Biochemist: The target is the DUF4313 domain-containing protein from Mammaliicoccus sciuri, with this sequence: MKVNYNNKTLKIDVELYLTGTTGIIAYDEDGEVYGQLTTNTVVPMLEEWITVDTNNYPSVDKALIEAGIIEQEPITYVHSGFCSYPMYSLTDEVCSIALESSE
The binder is a nanobody, numbered sequentially along the chain shown, and the starting design reads: DVQLQESGGGLVQAGGSLRLSCAASGSVDSFRGMGWWRQAPGKEREFVARIDKDGIITLADSVKGRFTISIDSAENTLALQMNRLKPEDTAVYYCFARHRGDYWGQGTQVTVSS

Co-folded model of the target and the binder:
Amino acid sequence: MKVNYNNKTLKIDVELYLTGTTGIIAYDEDGEVYGQLTTNTVVPMLEEWITVDTNNYPSVDKALIEAGIIEQEPITYVHSGFCSYPMYSLTDEVCSIALESSE
Amino acid sequence: DVQLQESGGGLVQAGGSLRLSCAASGSVDSFRGMGWWRQAPGKEREFVARIDKDGIITLADSVKGRFTISIDSAENTLALQMNRLKPEDTAVYYCFARHRGDYWGQGTQVTVSS
């Protein structure tokens, strides 16, 4: 999967972790890790809901929406320290990919 | 295209019970999942309970052992049975459904007096 962000084309890898949370790792065009675009939260996480790290990656949720990775409206916001992170549903197609990658 | 309508909210004393219902315009059997979220004044919307298309139930830790979620396919409704209610359960409760996107009801007020 590819996402345009910050004048770069990033390769996105969506993985369901053993903790039951889903993560999004981005790679640059050279295959080097760009970063983790998701944060961990203390709320109950299901495989289909992710919290986007808009603090370290401003507006990356907009890029993920445009790429069809997450739904258009946040479900809620998660507060941690001085930061507020939007939580989104993964789209149906991407959610299925995340489940298969964990199995 | 999915419309959700909550009912069953109201005022109840601590220790009491309420049953919320959510009527859906589309067949509940076709949804990826349904659930309940709640929002207290001055707080963000928080997860309460979900039931997915396979019947797997997830409850928030704060409501485990007190709340039960179920689907009635014949009535095409989602229900939330809330027992041993506490003042901290006071919130607007929203029905939520996943079916080619996310859908919300308008909410029903639950108030638990001490």
């Amino acid at each position: 999967m590819k996402v345009n962000y910050n004048n770069k084309t990033l390769k996105i890898d969506v993985e369901l972790y053993l903790t039951g949370t889903t993560g999004i790792i981005a790679y640059d065009e050279d295959g080097e890790v760009y970063g983790q675009l998701t944060t961990n939260t203390v709320v109950p996480m299901l495989e289909e809901w992710i919290t986007v790290d808009t603090n370290n990656y401003p507006s990356v949720d907009k890029a993920l929406i445009e790429a069809g990775i997450i739904e258009q409206e946040p479900i809620t916001y998660v507060h941690s320290g001085f930061c507020s992170y939007p939580m989104y549903s993964l789209t149906d197609e991407v959610c299925s990919i995340a489940l298969e990658s964990s199995e | 295209d999915v419309q959700l309508q909550e009912s069953g909210g109201g005022l109840v004393q601590a220790g009491g019970s309420l049953r919320l219902s959510c009527a859906a315009s589309g067949s509940v059997d076709s949804f990826r999942g349904m659930g309940w979220w709640r929002q207290a004044p001055g707080k963000e919307r928080e997860f309460v309970a979900r039931i997915d298309k396979d019947g797997i139930i997830t409850l928030a830790d704060s409501v485990k052992g007190r709340f039960t979620i179920s689907i009635d396919s014949a009535e095409n409704t989602l229900a939330l049975q809330m027992n041993r209610l506490k003042p901290e359960d006071t919130a607007v409760y929203y029905c939520f459904a996943r079916h080619r996107g996310d859908y919300w009801g308008q909410g029903t007020q639950v108030t638990v007096s001490s």
The structures and the effects on binding are all computed, taken from a prediction model's view of the interface, and no experiment has confirmed any of them. The first mutant is G101R, in CDR3. What does that glycine do, and what happens with arginine there?

Structural biologist: G101 only grazes the target's E71. The substitution is disfavored by the calculation, by a clear margin, so the starting design remains the working design. R101 still makes only slight contact with E71, while the binder's R98 loses its salt bridge with the target's D92. Possibly the two nearby positive charges disturb each other.

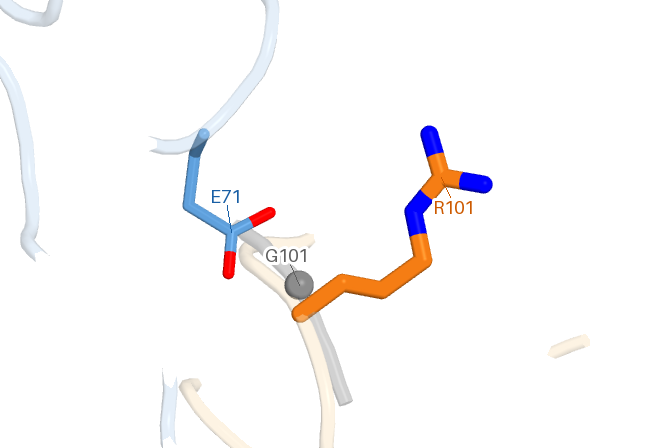
Close-up of G101R with the target's E71; the old side chain is gray, the new one orange and the target blue. Throughout, dashed lines are the polar contacts of just the one model drawn; the text follows the consensus of the predictions, so the two can differ.

Biochemist: Next is a triple mutant, R50Y/R98E/R100H. What do those three arginines contact?

Structural biologist: R50, in CDR2, lies against L46 and W49 and forms a salt bridge with E48. R98, in CDR3, has salt bridges with E48, E71 and D92 and an H-bond to the backbone of L90. R100 sits at the edge of D92. Together, the substitutions are predicted to be strongly deleterious, and the model finds no reliable placement for the new side chains. Losing positive charge opposite an acidic surface is a likely cause, but the three effects can't be separated.

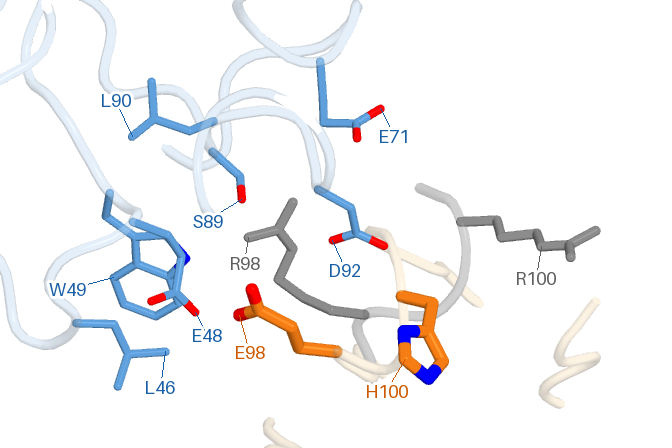
Close-up of R98E and R100H, with the target's L46, E48, W49, E71, S89, L90 and D92.

Biochemist: Now D102Y, again in CDR3 and again from the starting design. What is the aspartate's role?

Structural biologist: D102 rests against E71 and H-bonds to S89. With tyrosine, predicted binding is greatly reduced. Y102 does find partners, touching E48 and S89 and H-bonding to E48. However, R32 no longer lies against D92, and R98 loses its salt bridge with E71. The bulkier ring may be crowding out the arginines' contacts.

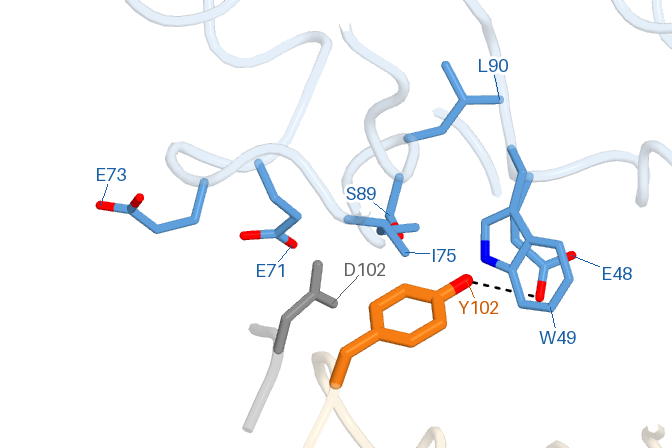
Close-up of D102Y, with the target's E48, W49, E71, E73, I75, S89 and L90.

Biochemist: T58S/R98H/R100Q changes one CDR2 residue and two in CDR3. What did the originals contribute, and how does the combination fare?

Structural biologist: T58 touches L46, R98 has the salt bridges and L90 contact already described, and R100 is marginal, near D92. The calculation strongly favors this mutant, and all three substitutions enter the working design.

S58 keeps the L46 contact. H98 rests against E71 and H-bonds to D92, and the backbone of Q100 H-bonds to D92. R32 gains an H-bond to the backbone of L90, and R50 adds a salt bridge with E47. One less welcome change is that D52 now sits near E47, a like charge. Less charge and bulk in CDR3 may let R32 and R50 engage better, though no single substitution can take the credit.

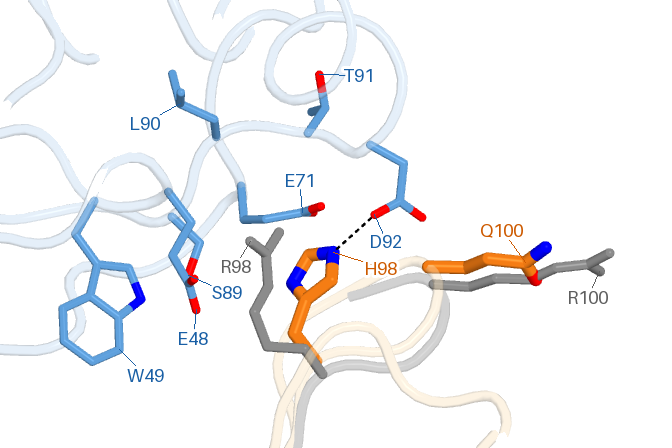
Close-up of R98H and R100Q, with the target's E48, W49, E71, S89, L90, T91 and D92.

Biochemist: On that new background, take R32Y/F96V/G101Y. What is at stake at each position?

Structural biologist: R32, in CDR1, bridges to D92, H-bonds to the backbone of L90 and lies against C95. F96 covers I75, and G101 just brushes E71. The triple mutant is predicted to destabilize the complex severely, with none of the new side chains reliably placed. Tyrosine can't replace arginine's positive charge, but this mutant alone doesn't show which substitution does the damage.

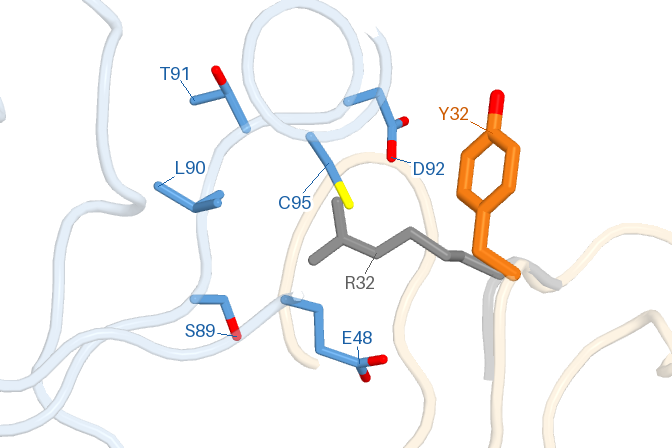
Close-up of R32Y, laid onto the earlier design's pose, with the target's E48, S89, L90, T91, D92 and C95.

Biochemist: S58K is a single substitution in CDR2. Does the serine do more than touch L46?

Structural biologist: No, that is its only listed contact. Even so, lysine is predicted to be strongly deleterious. K58 still reaches L46, but elsewhere R32 loses its H-bond to the backbone of L90 and R50 its salt bridge with E47. D52 also moves away from E47. A long, charged side chain may simply suit the neighborhood of a hydrophobic leucine poorly.

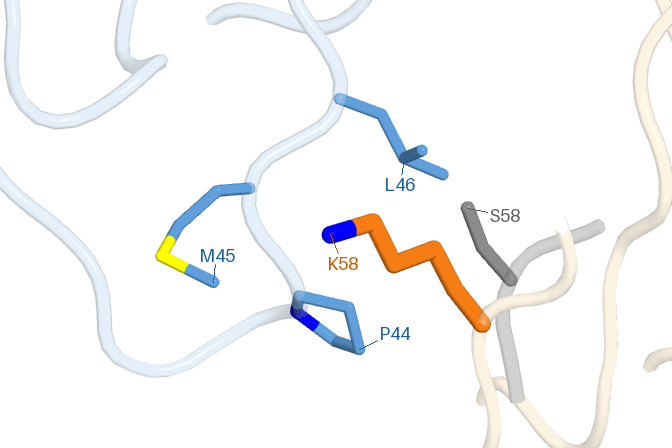
Close-up of S58K, with the target's P44, M45 and L46.

Biochemist: Q100E leaves the size nearly the same and adds a negative charge. What does Q100 offer in the working design?

Structural biologist: Its backbone H-bonds to D92. Predicted binding is sharply reduced by the glutamate, although that backbone H-bond survives. The losses are again R32's contact with L90 and R50's bridge to E47. The likely reason is repulsion between E100 and the acidic D92.

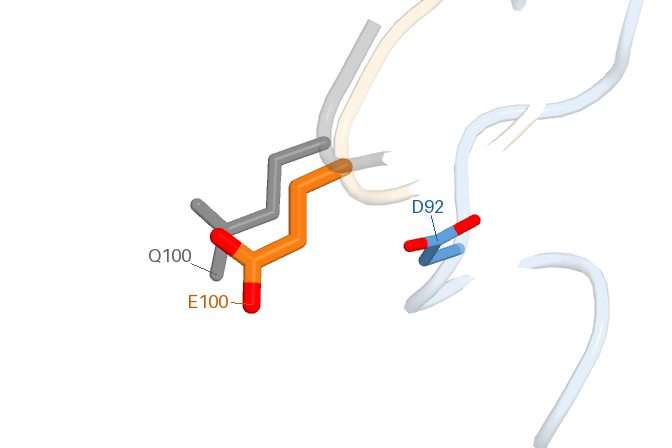
Close-up of Q100E with the target's D92.

Biochemist: What about S30D/H98R/D102E, which spans CDR1 and CDR3?

Structural biologist: S30 has no steady contact with the target. H98 touches E71 and H-bonds to D92, while D102 touches E71 and H-bonds to S89. The combination is heavily disfavored by the calculation, despite several new contacts.

R98 bridges to D92 and H-bonds to the backbone of L90, E102 H-bonds to W49 and S89, and the backbone of G101 H-bonds to D92. F47 reaches L46, and F96 shifts from I75 to W49. Meanwhile, R32 loses its L90 H-bond. Perhaps R98 displaces R32 there, but the three substitutions can't be untangled.

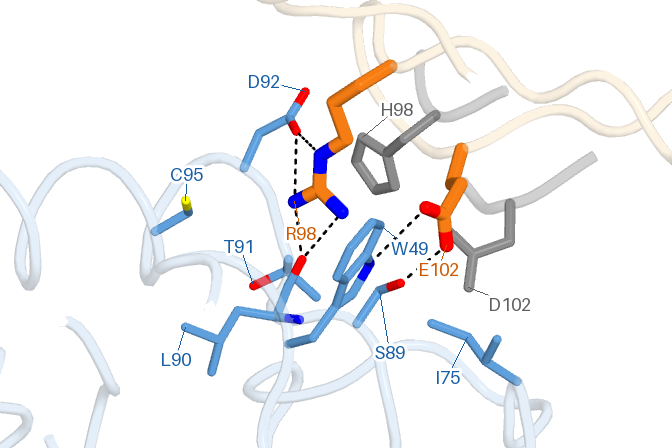
Close-up of H98R and D102E, with the target's W49, I75, S89, L90, T91, D92 and C95.

Biochemist: Take R32Y by itself, then. R32 still has D92, the L90 backbone and C95 as partners?

Structural biologist: It does. The single substitution is predicted to destabilize the complex by a wide margin, and Y32 has no dependable position in the model. So R32Y is enough for a large predicted loss without F96V or G101Y. The missing positive charge opposite D92 is the simplest explanation.

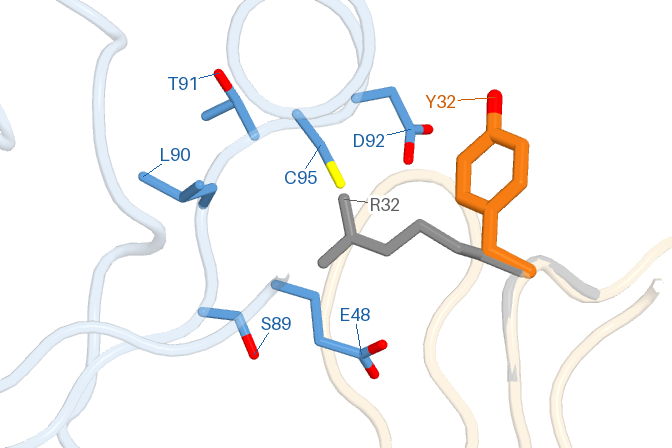
Close-up of R32Y alone, laid onto the earlier design's pose, with the target's E48, S89, L90, T91, D92 and C95.

Biochemist: R32H/S58L/D102K touches three positions already discussed. How does it do?

Structural biologist: The originals contact D92, L90 and C95 through R32, L46 through S58, and E71 and S89 through D102. Predicted binding falls drastically, and the model can't place the replacements with confidence. Swapping the charge at 102 and weakening it at 32 could both contribute, but the result doesn't say how much each matters.

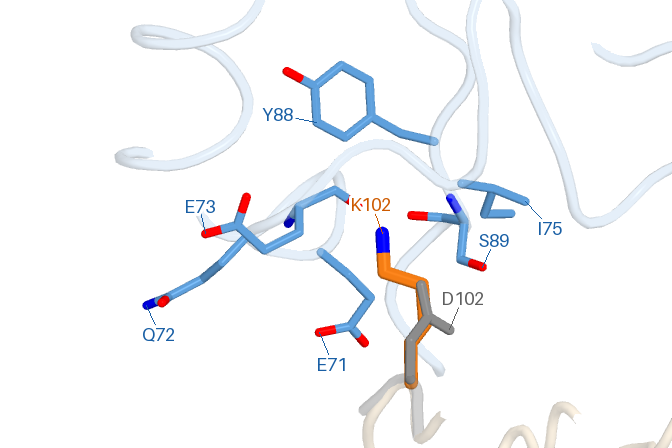
Close-up of D102K, laid onto the earlier design's pose, with the target's E71, Q72, E73, I75, Y88 and S89.

Biochemist: F96W exchanges one aromatic for a larger one in CDR3. F96 rests on I75. What does tryptophan do?

Structural biologist: It is predicted to be beneficial, by a clear margin, and W96 joins the working design. The side chain leaves I75 and settles against E48 and W49. R32 gains a salt bridge with E48 and an H-bond to the backbone of T91, and F47 now reaches L46.

There are costs: H98 and Q100 lose their H-bonds to D92, and D102 no longer rests against E71. Tryptophan's broader aromatic surface probably suits W49 well.

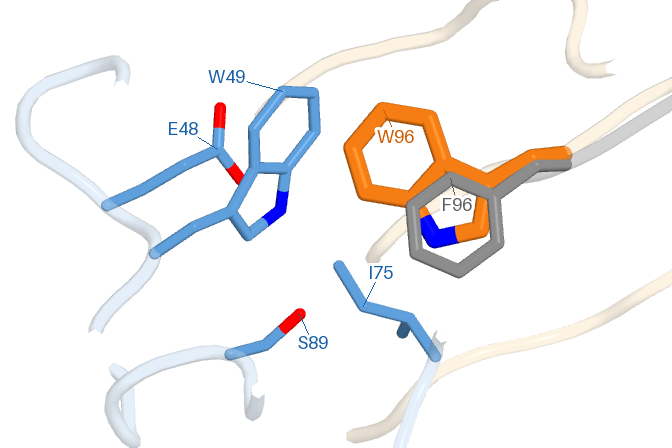
Close-up of F96W, with the target's E48, W49, I75 and S89.

Biochemist: D102 now has just the H-bond to S89. What if D102A removes it?

Structural biologist: The substitution is predicted to be severely deleterious, and the model gives A102 no trustworthy position. Alanine's side chain is nonpolar and can't form that H-bond, which is the likeliest reason.

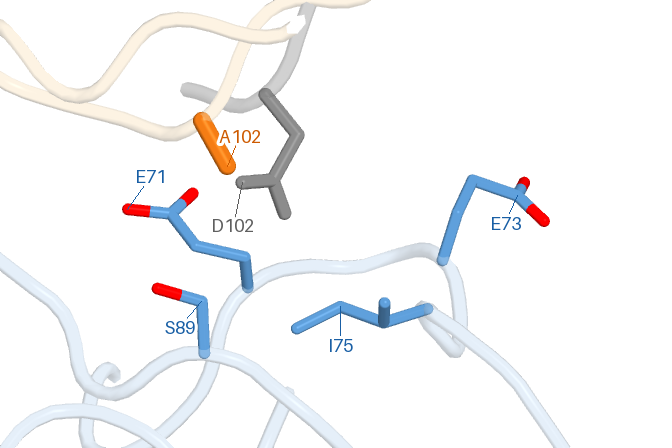
Close-up of D102A, with the target's E71, E73, I75 and S89.

Biochemist: H98R appeared earlier in a combination. What happens when it is the only change?

Structural biologist: H98 currently touches and H-bonds to E71. Arginine there is strongly disfavored by the calculation, even though R98 bridges to both E71 and D92 and H-bonds to the backbone of L90. In exchange, R32 loses its H-bonds to the backbones of L90 and T91, and R50 loses E47. It looks as though R98 competes with R32 for the same stretch of target.

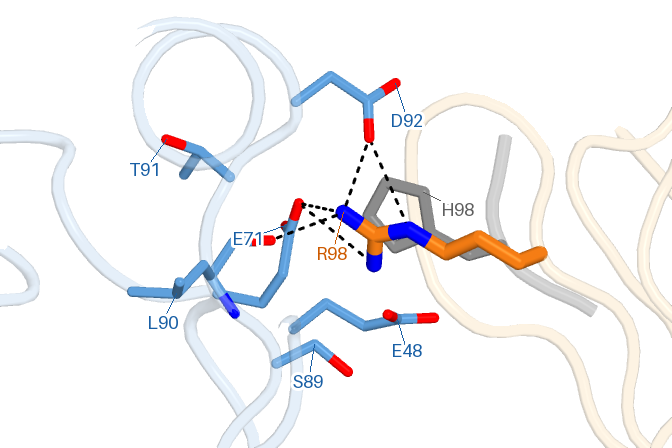
Close-up of H98R, with the target's E48, E71, S89, L90, T91 and D92.

Biochemist: And D102P, with the S89 H-bond again in question?

Structural biologist: Predicted binding is reduced by a large amount, and P102 can't be located reliably. Like alanine, proline has no polar side chain to H-bond with S89.

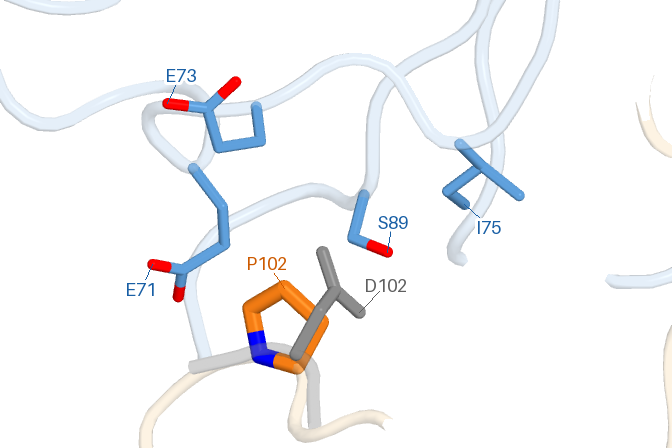
Close-up of D102P, with the target's E71, E73, I75 and S89.

Biochemist: R50K keeps the positive charge. R50 touches L46 and W49 and bridges to E47 and E48. Is lysine equivalent?

Structural biologist: Not according to the model: the substitution is predicted to destabilize the complex, plainly though not drastically. K50 keeps L46, W49 and the E48 bridge but loses E47, and W96 no longer rests against E48. D52 is no longer close to E47 either. Arginine's larger charged group may be better at serving two glutamates at once.

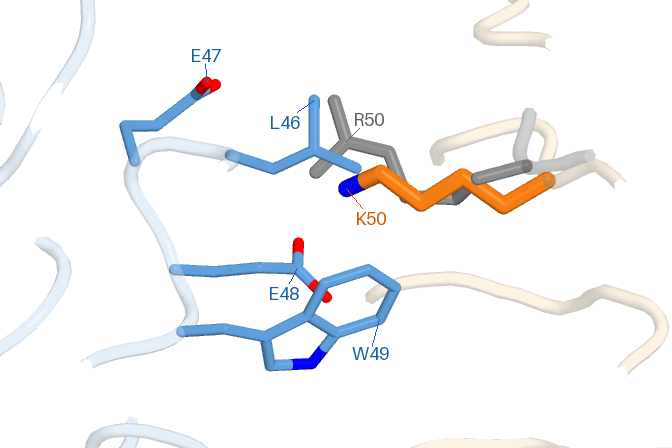
Close-up of R50K, with the target's L46, E47, E48 and W49.

Biochemist: Last, W96N. Tryptophan covers E48 and W49. What does asparagine manage?

Structural biologist: It is disfavored by the calculation, again by a clear margin, and the working design stands. N96 has no lasting contact with the target. D102 picks up I75, but F47 loses L46 and R50 loses E47. A small polar side chain can't supply the aromatic surface that W49 appears to favor.

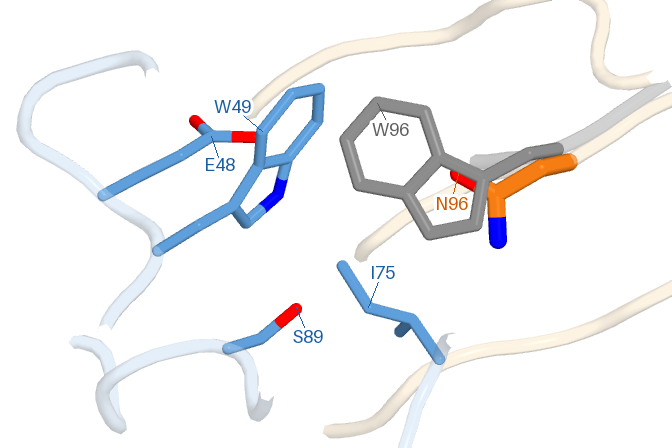
Close-up of W96N, with the target's E48, W49, I75 and S89.

Biochemist: So which design is the overall best?

Structural biologist: The one carrying T58S/R98H/R100Q/F96W, predicted to be far better than the start: DVQLQESGGGLVQAGGSLRLSCAASGSVDSFRGMGWWRQAPGKEREFVARIDKDGIISLADSVKGRFTISIDSAENTLALQMNRLKPEDTAVYYCWAHHQGDYWGQGTQVTVSS

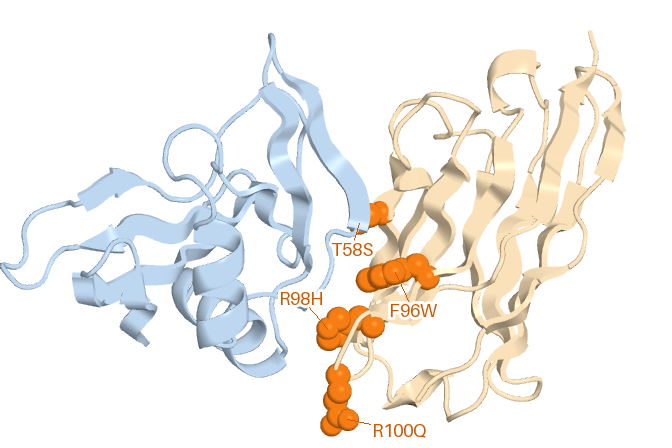
The whole final complex, with the target pale blue, the binder pale orange and the side chains that differ from the start as orange spheres.

Biochemist: What, then, does this target want from a binder?

Structural biologist: The predictions favor arginine at 32 and 50, facing the acidic residues E47, E48 and D92. Tyrosine at 32 fails on its own, and even lysine at 50 is a step down. They favor aspartate at 102, beside S89, since tyrosine, alanine and proline each cost a great deal. Position 96 wants a broad aromatic, with tryptophan ahead of phenylalanine and asparagine behind.

Biochemist: And the quieter positions?

Structural biologist: Histidine is preferred to arginine at 98, at least with W96 present. Position 100 favors neutral glutamine over glutamate, next to D92. Small serine suits 58 and lysine doesn't, while the value of T58S itself is unresolved. Glycine at 101 beats arginine. The framework residues W37, E44, R45, F47 and W104 also line the interface, but they were never varied, so their importance is untested.

Biochemist: What should a designer avoid?

Structural biologist: Adding negative charge near D92, and assuming that an acidic target rewards every extra positive charge. Arginine at 98 or 101 and lysine at 58 are all predicted to hurt. What the model favors is a few well-placed arginines, with neighbors that leave them room to work.